Scientist: The target is a DUF4440 domain-containing protein from Gammaproteobacteria: MDILIEQEVALHQPDVRHNKQEVARLVHPSFREVGKSGRSFDFDTIMEMMAEEKTSLGHIHSQDFEIIPLEPSTHLLLYRTAWIDKLGTKAHFTKRSSIWSFNGENWQLKYHQGTPCEEFELVT
The binder is a 121-residue nanobody, numbered straight along the chain: QVQLQESGGGLVQPGGSLRLSCAASGRIDSRDLMSWFRQAPGKEREFVAVAFGSGGGAFYADSVQGRFTVSRDDAKNTVYLQMNSLKPEDTAVYYCAIIIYRSARSSKNYWGQGTQVTVSA

Modelled complex:
């Protein structure tokens, strides 16, 4: 199941996010996300938003992955992230949950939600 | 390159059983997917079952749930399909399929050549 962690991390990367074919491979067409503001996003919306994102010199750091089987074909992924800017400043500490579902051929992301949280120590 | 060879097909009466095997020529990691598909004459190929590695269980198409059991032996790079209570509508060419994950961005699908299963009185 470490492939689900790798696919989650791949969706954080700018080159994947700007590639509609890669996003469509990894994300289920019925995808839903709730942002920190409480806004809901669907597949079409995140495809457009990702395609138009500006490239940043910072990056997302992720750690503390936990995979919880809900069904053999459906897994809940829990983890924590922080944004690290070009100067090494840490921000936007977030606890995240994702649901990955097997569609008969591939694992696809079906749900994502991040909730802001208190700062935590980054593991390098 | 991974090569797949199915075996165990044949002619069986309704209600009978068959066990299919699929041996892979390369090492199969627990993250890789080992699946069975089938294609009946004049129909599109359809998903039958997948065996997840490392105690991840299995997932089945509704049409075979409760009658078919998929399993894998990663040490032998082999996936099995035990087919019980066979019905005429199970008649098809059965294909083994494996998805090898090299990374989140690089996966490769491999297909066997198929084995015929015929369920007829």
């Amino acid at each position: 199941m470490d492939i689900l962690i790798e696919q989650e991390v791949a969706l954080h990367q700018p080159d994947v996010r700007h590639n509609k074919q890669e996003v469509a491979r990894l994300v289920h067409p019925s995808f839903r996300e709730v942002g920190k503001s409480g806004r809901s996003f669907d597949f079409d919306t995140i495809m457009e938003m990702m395609a138009e994102e500006k490239t940043s010199l910072g990056h997302i750091h992720s750690q503390d992955f936990e995979i919880i089987p809900l069904e053999p074909s459906t897994h809940l992924l829990l983890y924590r992230t922080a944004w690290i800017d070009k100067l090494g400043t840490k921000a936007h500490f977030t606890k995240r949950s994702s649901i990955w579902s097997f569609n008969g051929e591939n694992w696809q992301l079906k749900y994502h939600q991040g909730t802001p949280c208190e700062e935590f120590e980054l593991v390098t | 390159q991974v090569q797949l060879q199915e075996s165990g097909g044949g002619l069986v009466q309704p209600g009978g059983s068959l066990r299919l095997s699929c041996a892979a020529s390369g090492r199969i990691d627990s993250r890789d997917l080992m699946s069975w598909f089938r294609q009946a004459p004049g129909k599109e190929r359809e998903f039958v079952a997948v065996a997840f590695g490392s105690g991840g269980g299995a997932f089945y198409a509704d049409s075979v749930q409760g009658r078919f059991t998929v399993s894998r032996d990663d040490a032998k790079n082999t996936v099995y399909l035990q087919m019980n209570s066979l019905k005429p509508e199970d008649t098809a060419v059965y294909y083994c399929a494996i998805i090898i994950y090299r990374s989140a961005r690089s996966s490769k699908n491999y297909w066997g050549q198929g084995t015929q299963v015929t369920v007829s009185a």
How does this starting design sit on the target?

Colleague: Structures and outcomes alike are computed, not measured: a structure prediction model's confidence in the interface stands in for the effect of each change. In the predicted pose, the binder meets the target in two main patches. One is greasy: the binder's F52 packs on the target's M1, P72, S73, F102 and W107, with the binder's L33, F47 and V50 also against F102. The other is charged: the binder's R31 forms salt bridges with the target's D2 and E6 and packs on I3, while the binder's R105 pairs with D15 and packs on Q13 and V16. Between them, the binder's A104 nestles against E6 and Q7, its backbone hydrogen-bonded to R25. This design is the first reference; a variant replaces it only if predicted to bind better.

Scientist: Suppose the reference acquires F52I and Y101F together. Which way would binding move?

Colleague: F52 fills the greasy patch, and Y101 packs on the target's I3. The predicted direction is downward, by a large margin. The model no longer places either new residue reliably. A likely reason is that isoleucine lacks the flat aromatic ring F52 offers to F102 and W107, though the pair can't be separated.

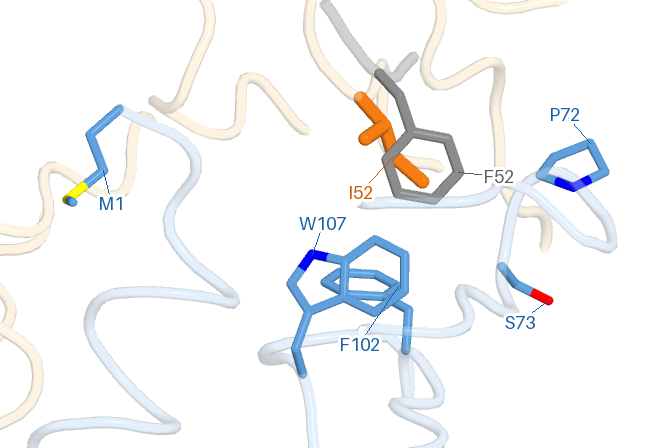
Close-up of F52I, with the old side chain in gray, the new one in orange and the target's M1, P72, S73, F102 and W107 in blue. Each close-up shows one of several predicted models, with close polar atoms joined by dashes; the text follows the consensus of the predictions, so the two can differ.

Scientist: Does the I99T, S107D variant gain or lose affinity compared with the reference?

Colleague: I99 packs on the target's E105, and S107 only grazes R25. The variant is predicted to lose affinity, heavily, and has no dependable pose. Threonine offers less greasy surface than isoleucine, but an acid near R25 might have been expected to help, so the contacts don't settle the cause.

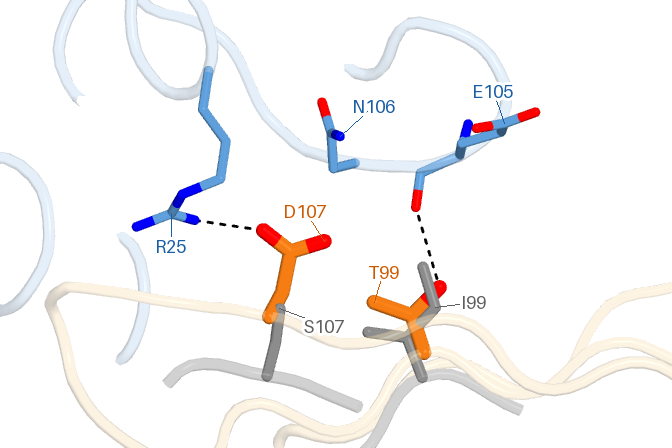
Close-up of I99T and S107D, with the target's R25, E105 and N106.

Scientist: Do S103R and R105D together impair binding?

Colleague: S103 lightly touches the target's I3 and E6; R105 holds D15 in a salt bridge and packs on Q13 and V16. Yes, the prediction is badly impaired binding, again without a pose to trust. R105D puts a negative charge where the target already has one, at D15, which probably contributes. What S103R does by itself remains unknown.

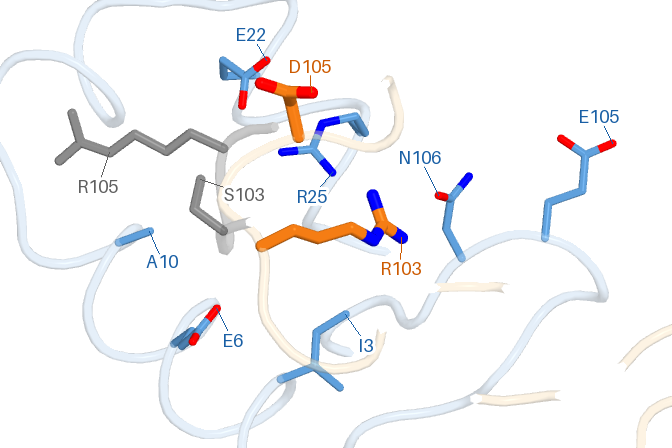
Close-up of S103R and R105D, with the target's I3, E6, A10, E22, R25, E105 and N106.

Scientist: If D29L and K108R were adopted, would they be worth keeping?

Colleague: Neither D29 nor K108 has a steady contact with the target. Yes, binding is predicted to improve, so both mutations carry forward into a new reference. L29 and R108 don't touch the target steadily either, so the contacts don't explain the gain, and it can't be assigned to one of them.

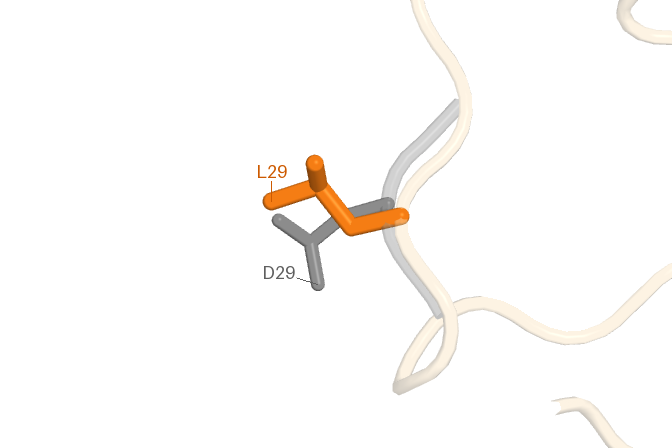
Close-up of D29L, where no target residue is close enough to be drawn.

Scientist: Is the R105G variant going to bind worse than this new reference?

Colleague: R105 still pairs with the target's D15 and packs on V16. Yes, worse, according to the prediction, though not drastically. G105 keeps only a backbone hydrogen bond to R25. The neighbouring A104 loses its packing on E6 and Q7 and its own bond to R25, while the binder's F37 gains packing on E105. This mutation stands alone, so the loss is its own, probably because glycine has no charge to offer D15.

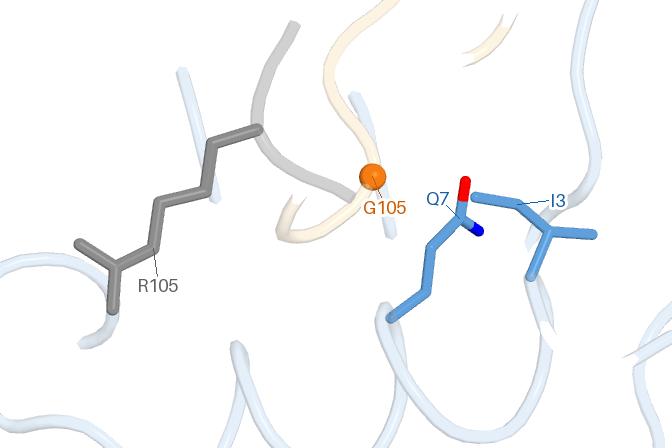
Close-up of R105G, the old binder laid onto the new pose, with the target's I3 and Q7.

Scientist: Do R31L and F52M reduce how well the binder holds on?

Colleague: R31 has its salt bridges to the target's D2 and E6, and F52 packs on P72, S73, F102 and W107. Yes, the hold is predicted to be much reduced, and neither new residue is placed with confidence. Leucine can't answer the two acids, and methionine has no ring; either change could be responsible.

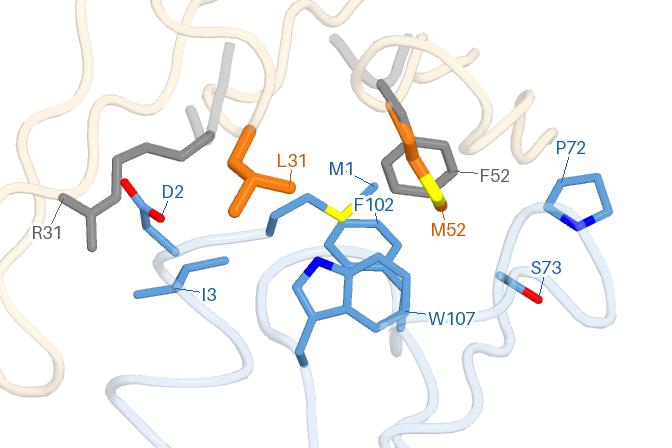
Close-up of R31L and F52M, with the target's M1, D2, I3, P72, S73, F102 and W107.

Scientist: In which direction would F52L with R105L move binding?

Colleague: This pair changes the ring against F102 and W107 and the arginine facing D15. Downward, most likely, and far. The predicted interface can't be relied on. Leucine is greasy but neither aromatic nor charged, so it plausibly falls short in both places.

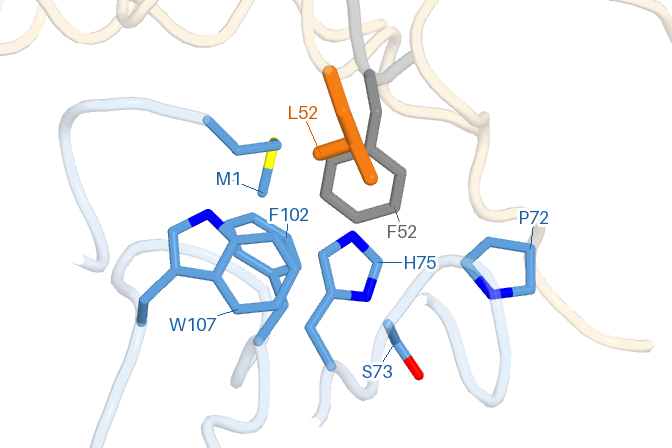
Close-up of F52L, with the target's M1, P72, S73, H75, F102 and W107.

Scientist: Does the A58F, A104N variant gain or lose affinity?

Colleague: A58 just brushes the target's P72, while A104 packs on E6 and Q7 with its backbone bonded to R25. The prediction is a large loss. F58 still only brushes P72. N104 packs on E6 and A10 but gives up Q7 and the bond to R25. Elsewhere, R31 loses I3 and F47 loses F102, though F37 gains E105. The bulkier side chain at 104 may disturb a close fit, but A58F is not ruled out.

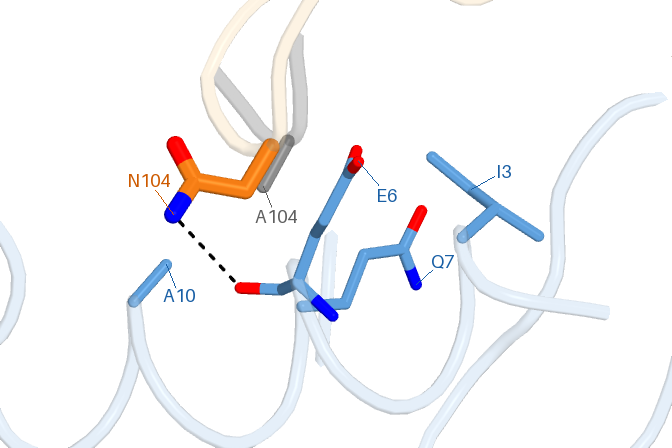
Close-up of A104N, with the target's I3, E6, Q7 and A10.

Scientist: Do R102L and S107R impair binding?

Colleague: In the reference, neither R102 nor S107 has a steady contact with the target. No, binding is predicted to improve, and both mutations join the reference. L102 still touches nothing steadily, while R107 hydrogen-bonds to N106 and to the backbone of E105. Those new bonds are one possible source of the gain, but the pair doesn't show which mutation matters.

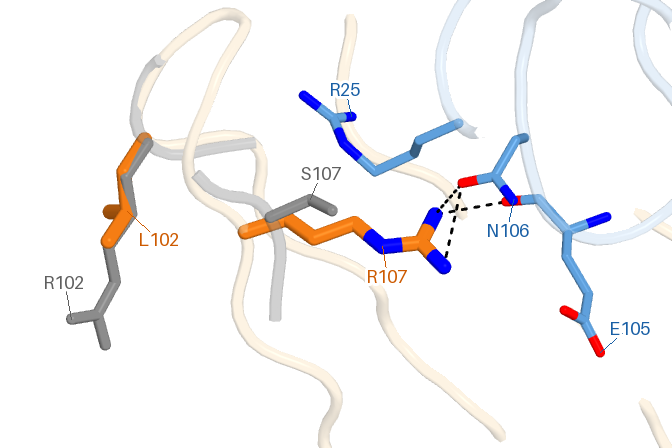
Close-up of R102L and S107R, with the target's R25, E105 and N106.

Scientist: Would I100V be worth keeping?

Colleague: I100 makes no steady contact with the target. Not especially; binding is predicted to stay about level, and the reference is unchanged. V100 makes no contact either, and one small greasy residue replacing another away from the target would be expected to matter little.

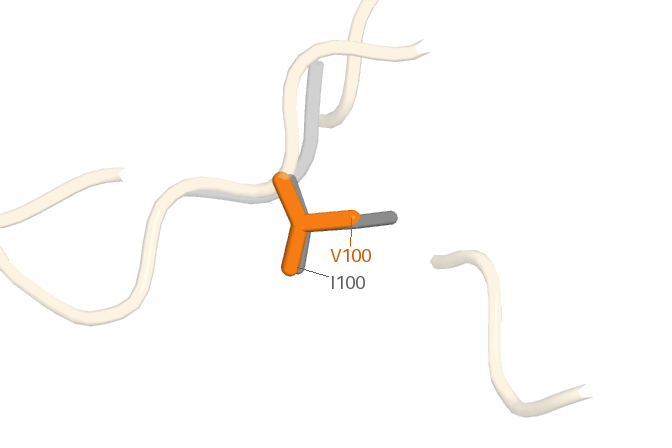
Close-up of I100V, where no target residue is close enough to be drawn.

Scientist: Is the F52V, Y101H variant going to bind worse?

Colleague: F52 packs on the target's P72, S73, F102 and W107, and Y101 on I3. Yes, much worse in the prediction, with no trustworthy placement for V52 or H101. Valine is small and has no ring, so it probably leaves the greasy patch poorly filled; the share owed to Y101H is unclear.

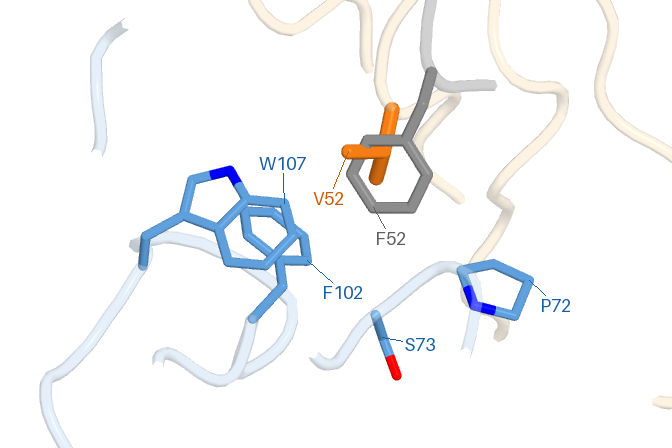
Close-up of F52V, with the target's P72, S73, F102 and W107.

Scientist: Do G57S and S103W weaken the binder's hold?

Colleague: Both old residues touch lightly, G57 on the target's P72 and S103 on I3 and E6. Yes, the predicted hold weakens greatly, and the pose is not dependable. Tryptophan is far larger than serine and may not fit so near the target, but G57S could also play a part.

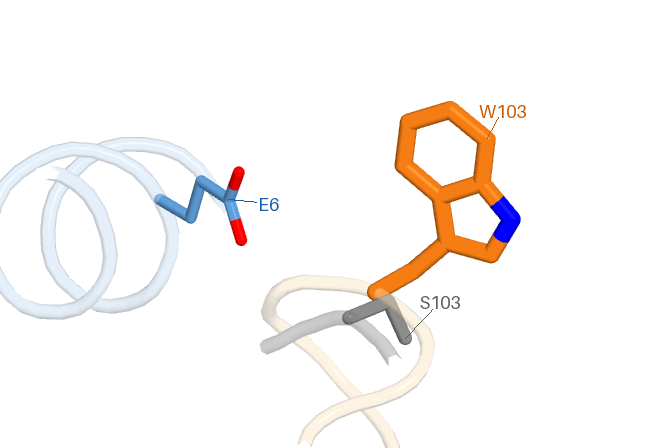
Close-up of S103W, with the target's E6.

Scientist: Which way would G56V with A104D move binding?

Colleague: G56 grazes the target's P72; A104 packs on E6 and Q7 and bonds to R25 through its backbone. Downward, the model predicts, and by a lot, even though contacts increase. V56 packs on M1 and P72, D104 adds packing on A10 and a backbone bond to E6, and R107 gains a salt bridge with E105. But D104 also brings a negative charge close to E6, and that repulsion is a likely cost.

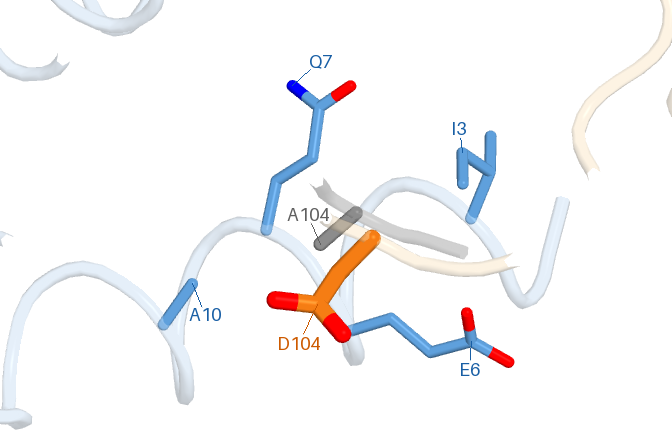
Close-up of A104D, with the target's I3, E6, Q7 and A10.

Scientist: Does A58S on its own gain or lose affinity?

Colleague: A58 barely meets the target's P72. Neither; predicted affinity is about the same, and the reference stays. S58 makes the same faint contact, so a small polar side chain seems to be tolerated at this edge.

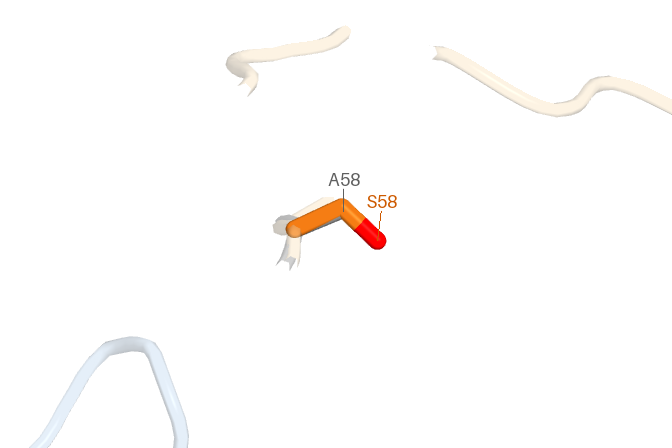
Close-up of A58S, where no target residue is close enough to be drawn.

Scientist: Do R31G and I99L impair binding?

Colleague: In this reference R31 pairs with the target's E6, hydrogen-bonds to the backbone of M1 and packs on I3, while I99 only skims E105. Yes, binding is predicted to be impaired, to a moderate degree. G31 has no steady contact left, whereas L99 skims E105 just as before. Losing the arginine's charge is the likelier cause, though the two weren't separated.

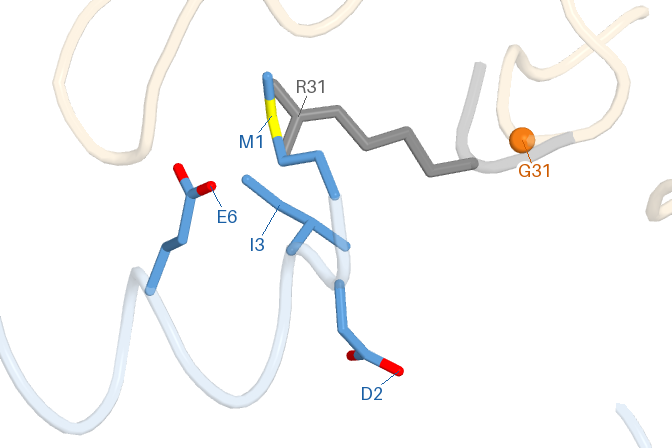
Close-up of R31G, with the target's M1, D2, I3 and E6.

Scientist: Would S54G be worth keeping?

Colleague: S54 has no steady contact with the target. Yes, binding is predicted to improve, and G54 enters the reference. It makes no steady contact either, so the contacts leave this gain unexplained.

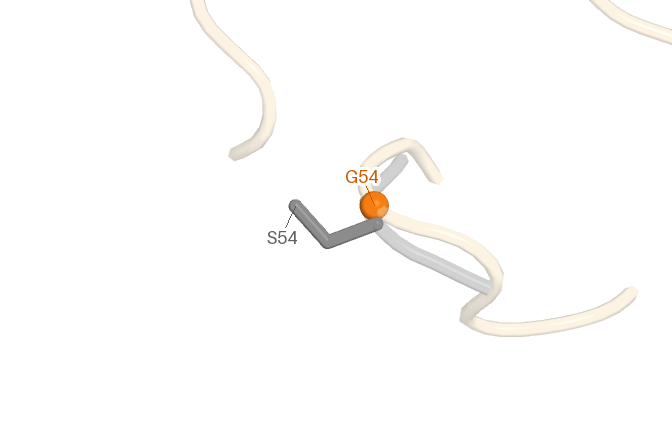
Close-up of S54G, where no target residue is close enough to be drawn.

Scientist: Is the R107S variant going to bind worse than that?

Colleague: R107 hydrogen-bonds to the target's N106 and to the backbone of E105. No, about equally, by the prediction, so R107 remains. S107 has no steady contact, which suggests those bonds add little here and casts doubt on them as the source of the earlier gain with R102L.

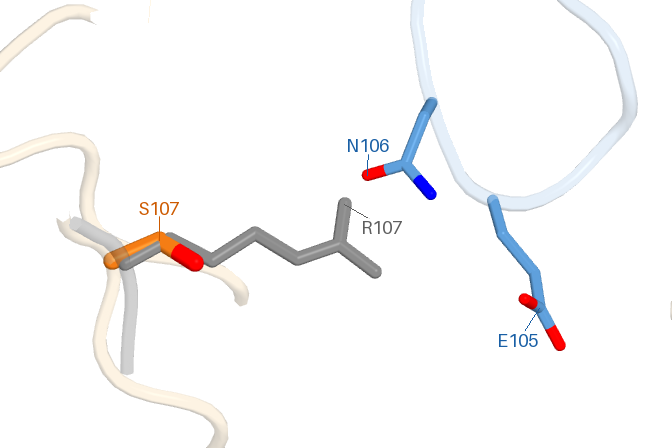
Close-up of R107S, with the target's E105 and N106.

Scientist: Where does that leave the design?

Colleague: The best design is the reference carrying D29L, S54G, R102L, S107R and K108R. It is predicted to bind far better than the starting design, through much the same contacts; of the five new residues, only R107 touches the target steadily.
Final sequence: QVQLQESGGGLVQPGGSLRLSCAASGRILSRDLMSWFRQAPGKEREFVAVAFGGGGGAFYADSVQGRFTVSRDDAKNTVYLQMNSLKPEDTAVYYCAIIIYLSARSRRNYWGQGTQVTVSA

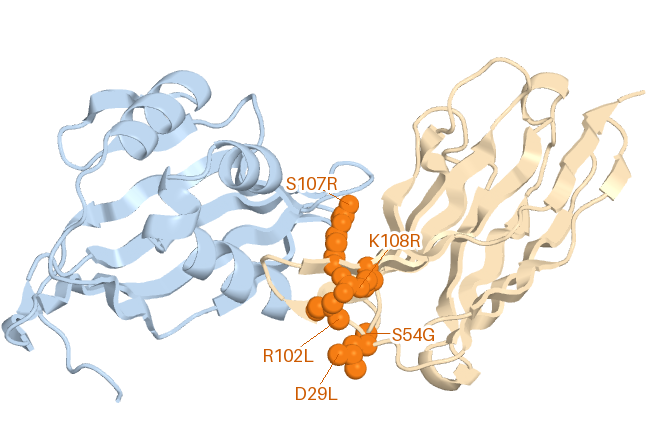
The whole final complex, with the target in pale blue, the binder in pale orange and the side chains that differ from the start as orange spheres.

Scientist: So what does this target want from a binder?

Colleague: The predictions favor a large aromatic side chain at 52, against the target's P72, S73, F102 and W107. Isoleucine, methionine, leucine and valine all came with large predicted losses, though always beside a second mutation. They favor arginine at 105, facing D15; there, glycine alone was enough to weaken binding. Arginine at 31 also looks valuable for D2 and E6, since leucine and glycine both accompanied losses, again in pairs. Position 104 seems to want something small and uncharged beside E6: asparagine and aspartate both fared badly, each with a partner. The greasy L33, F47, V50 and F59 line the same patch as F52, but were never varied.

What to avoid, then, is negative charge facing D15 or E6, and trading away the ring at 52. Extra contacts alone are no guide, as A104D shows. Positions 58, 100 and 107 tolerate at least one swap each, and some predicted gains came from residues that never touch the target, for reasons the contacts don't reveal.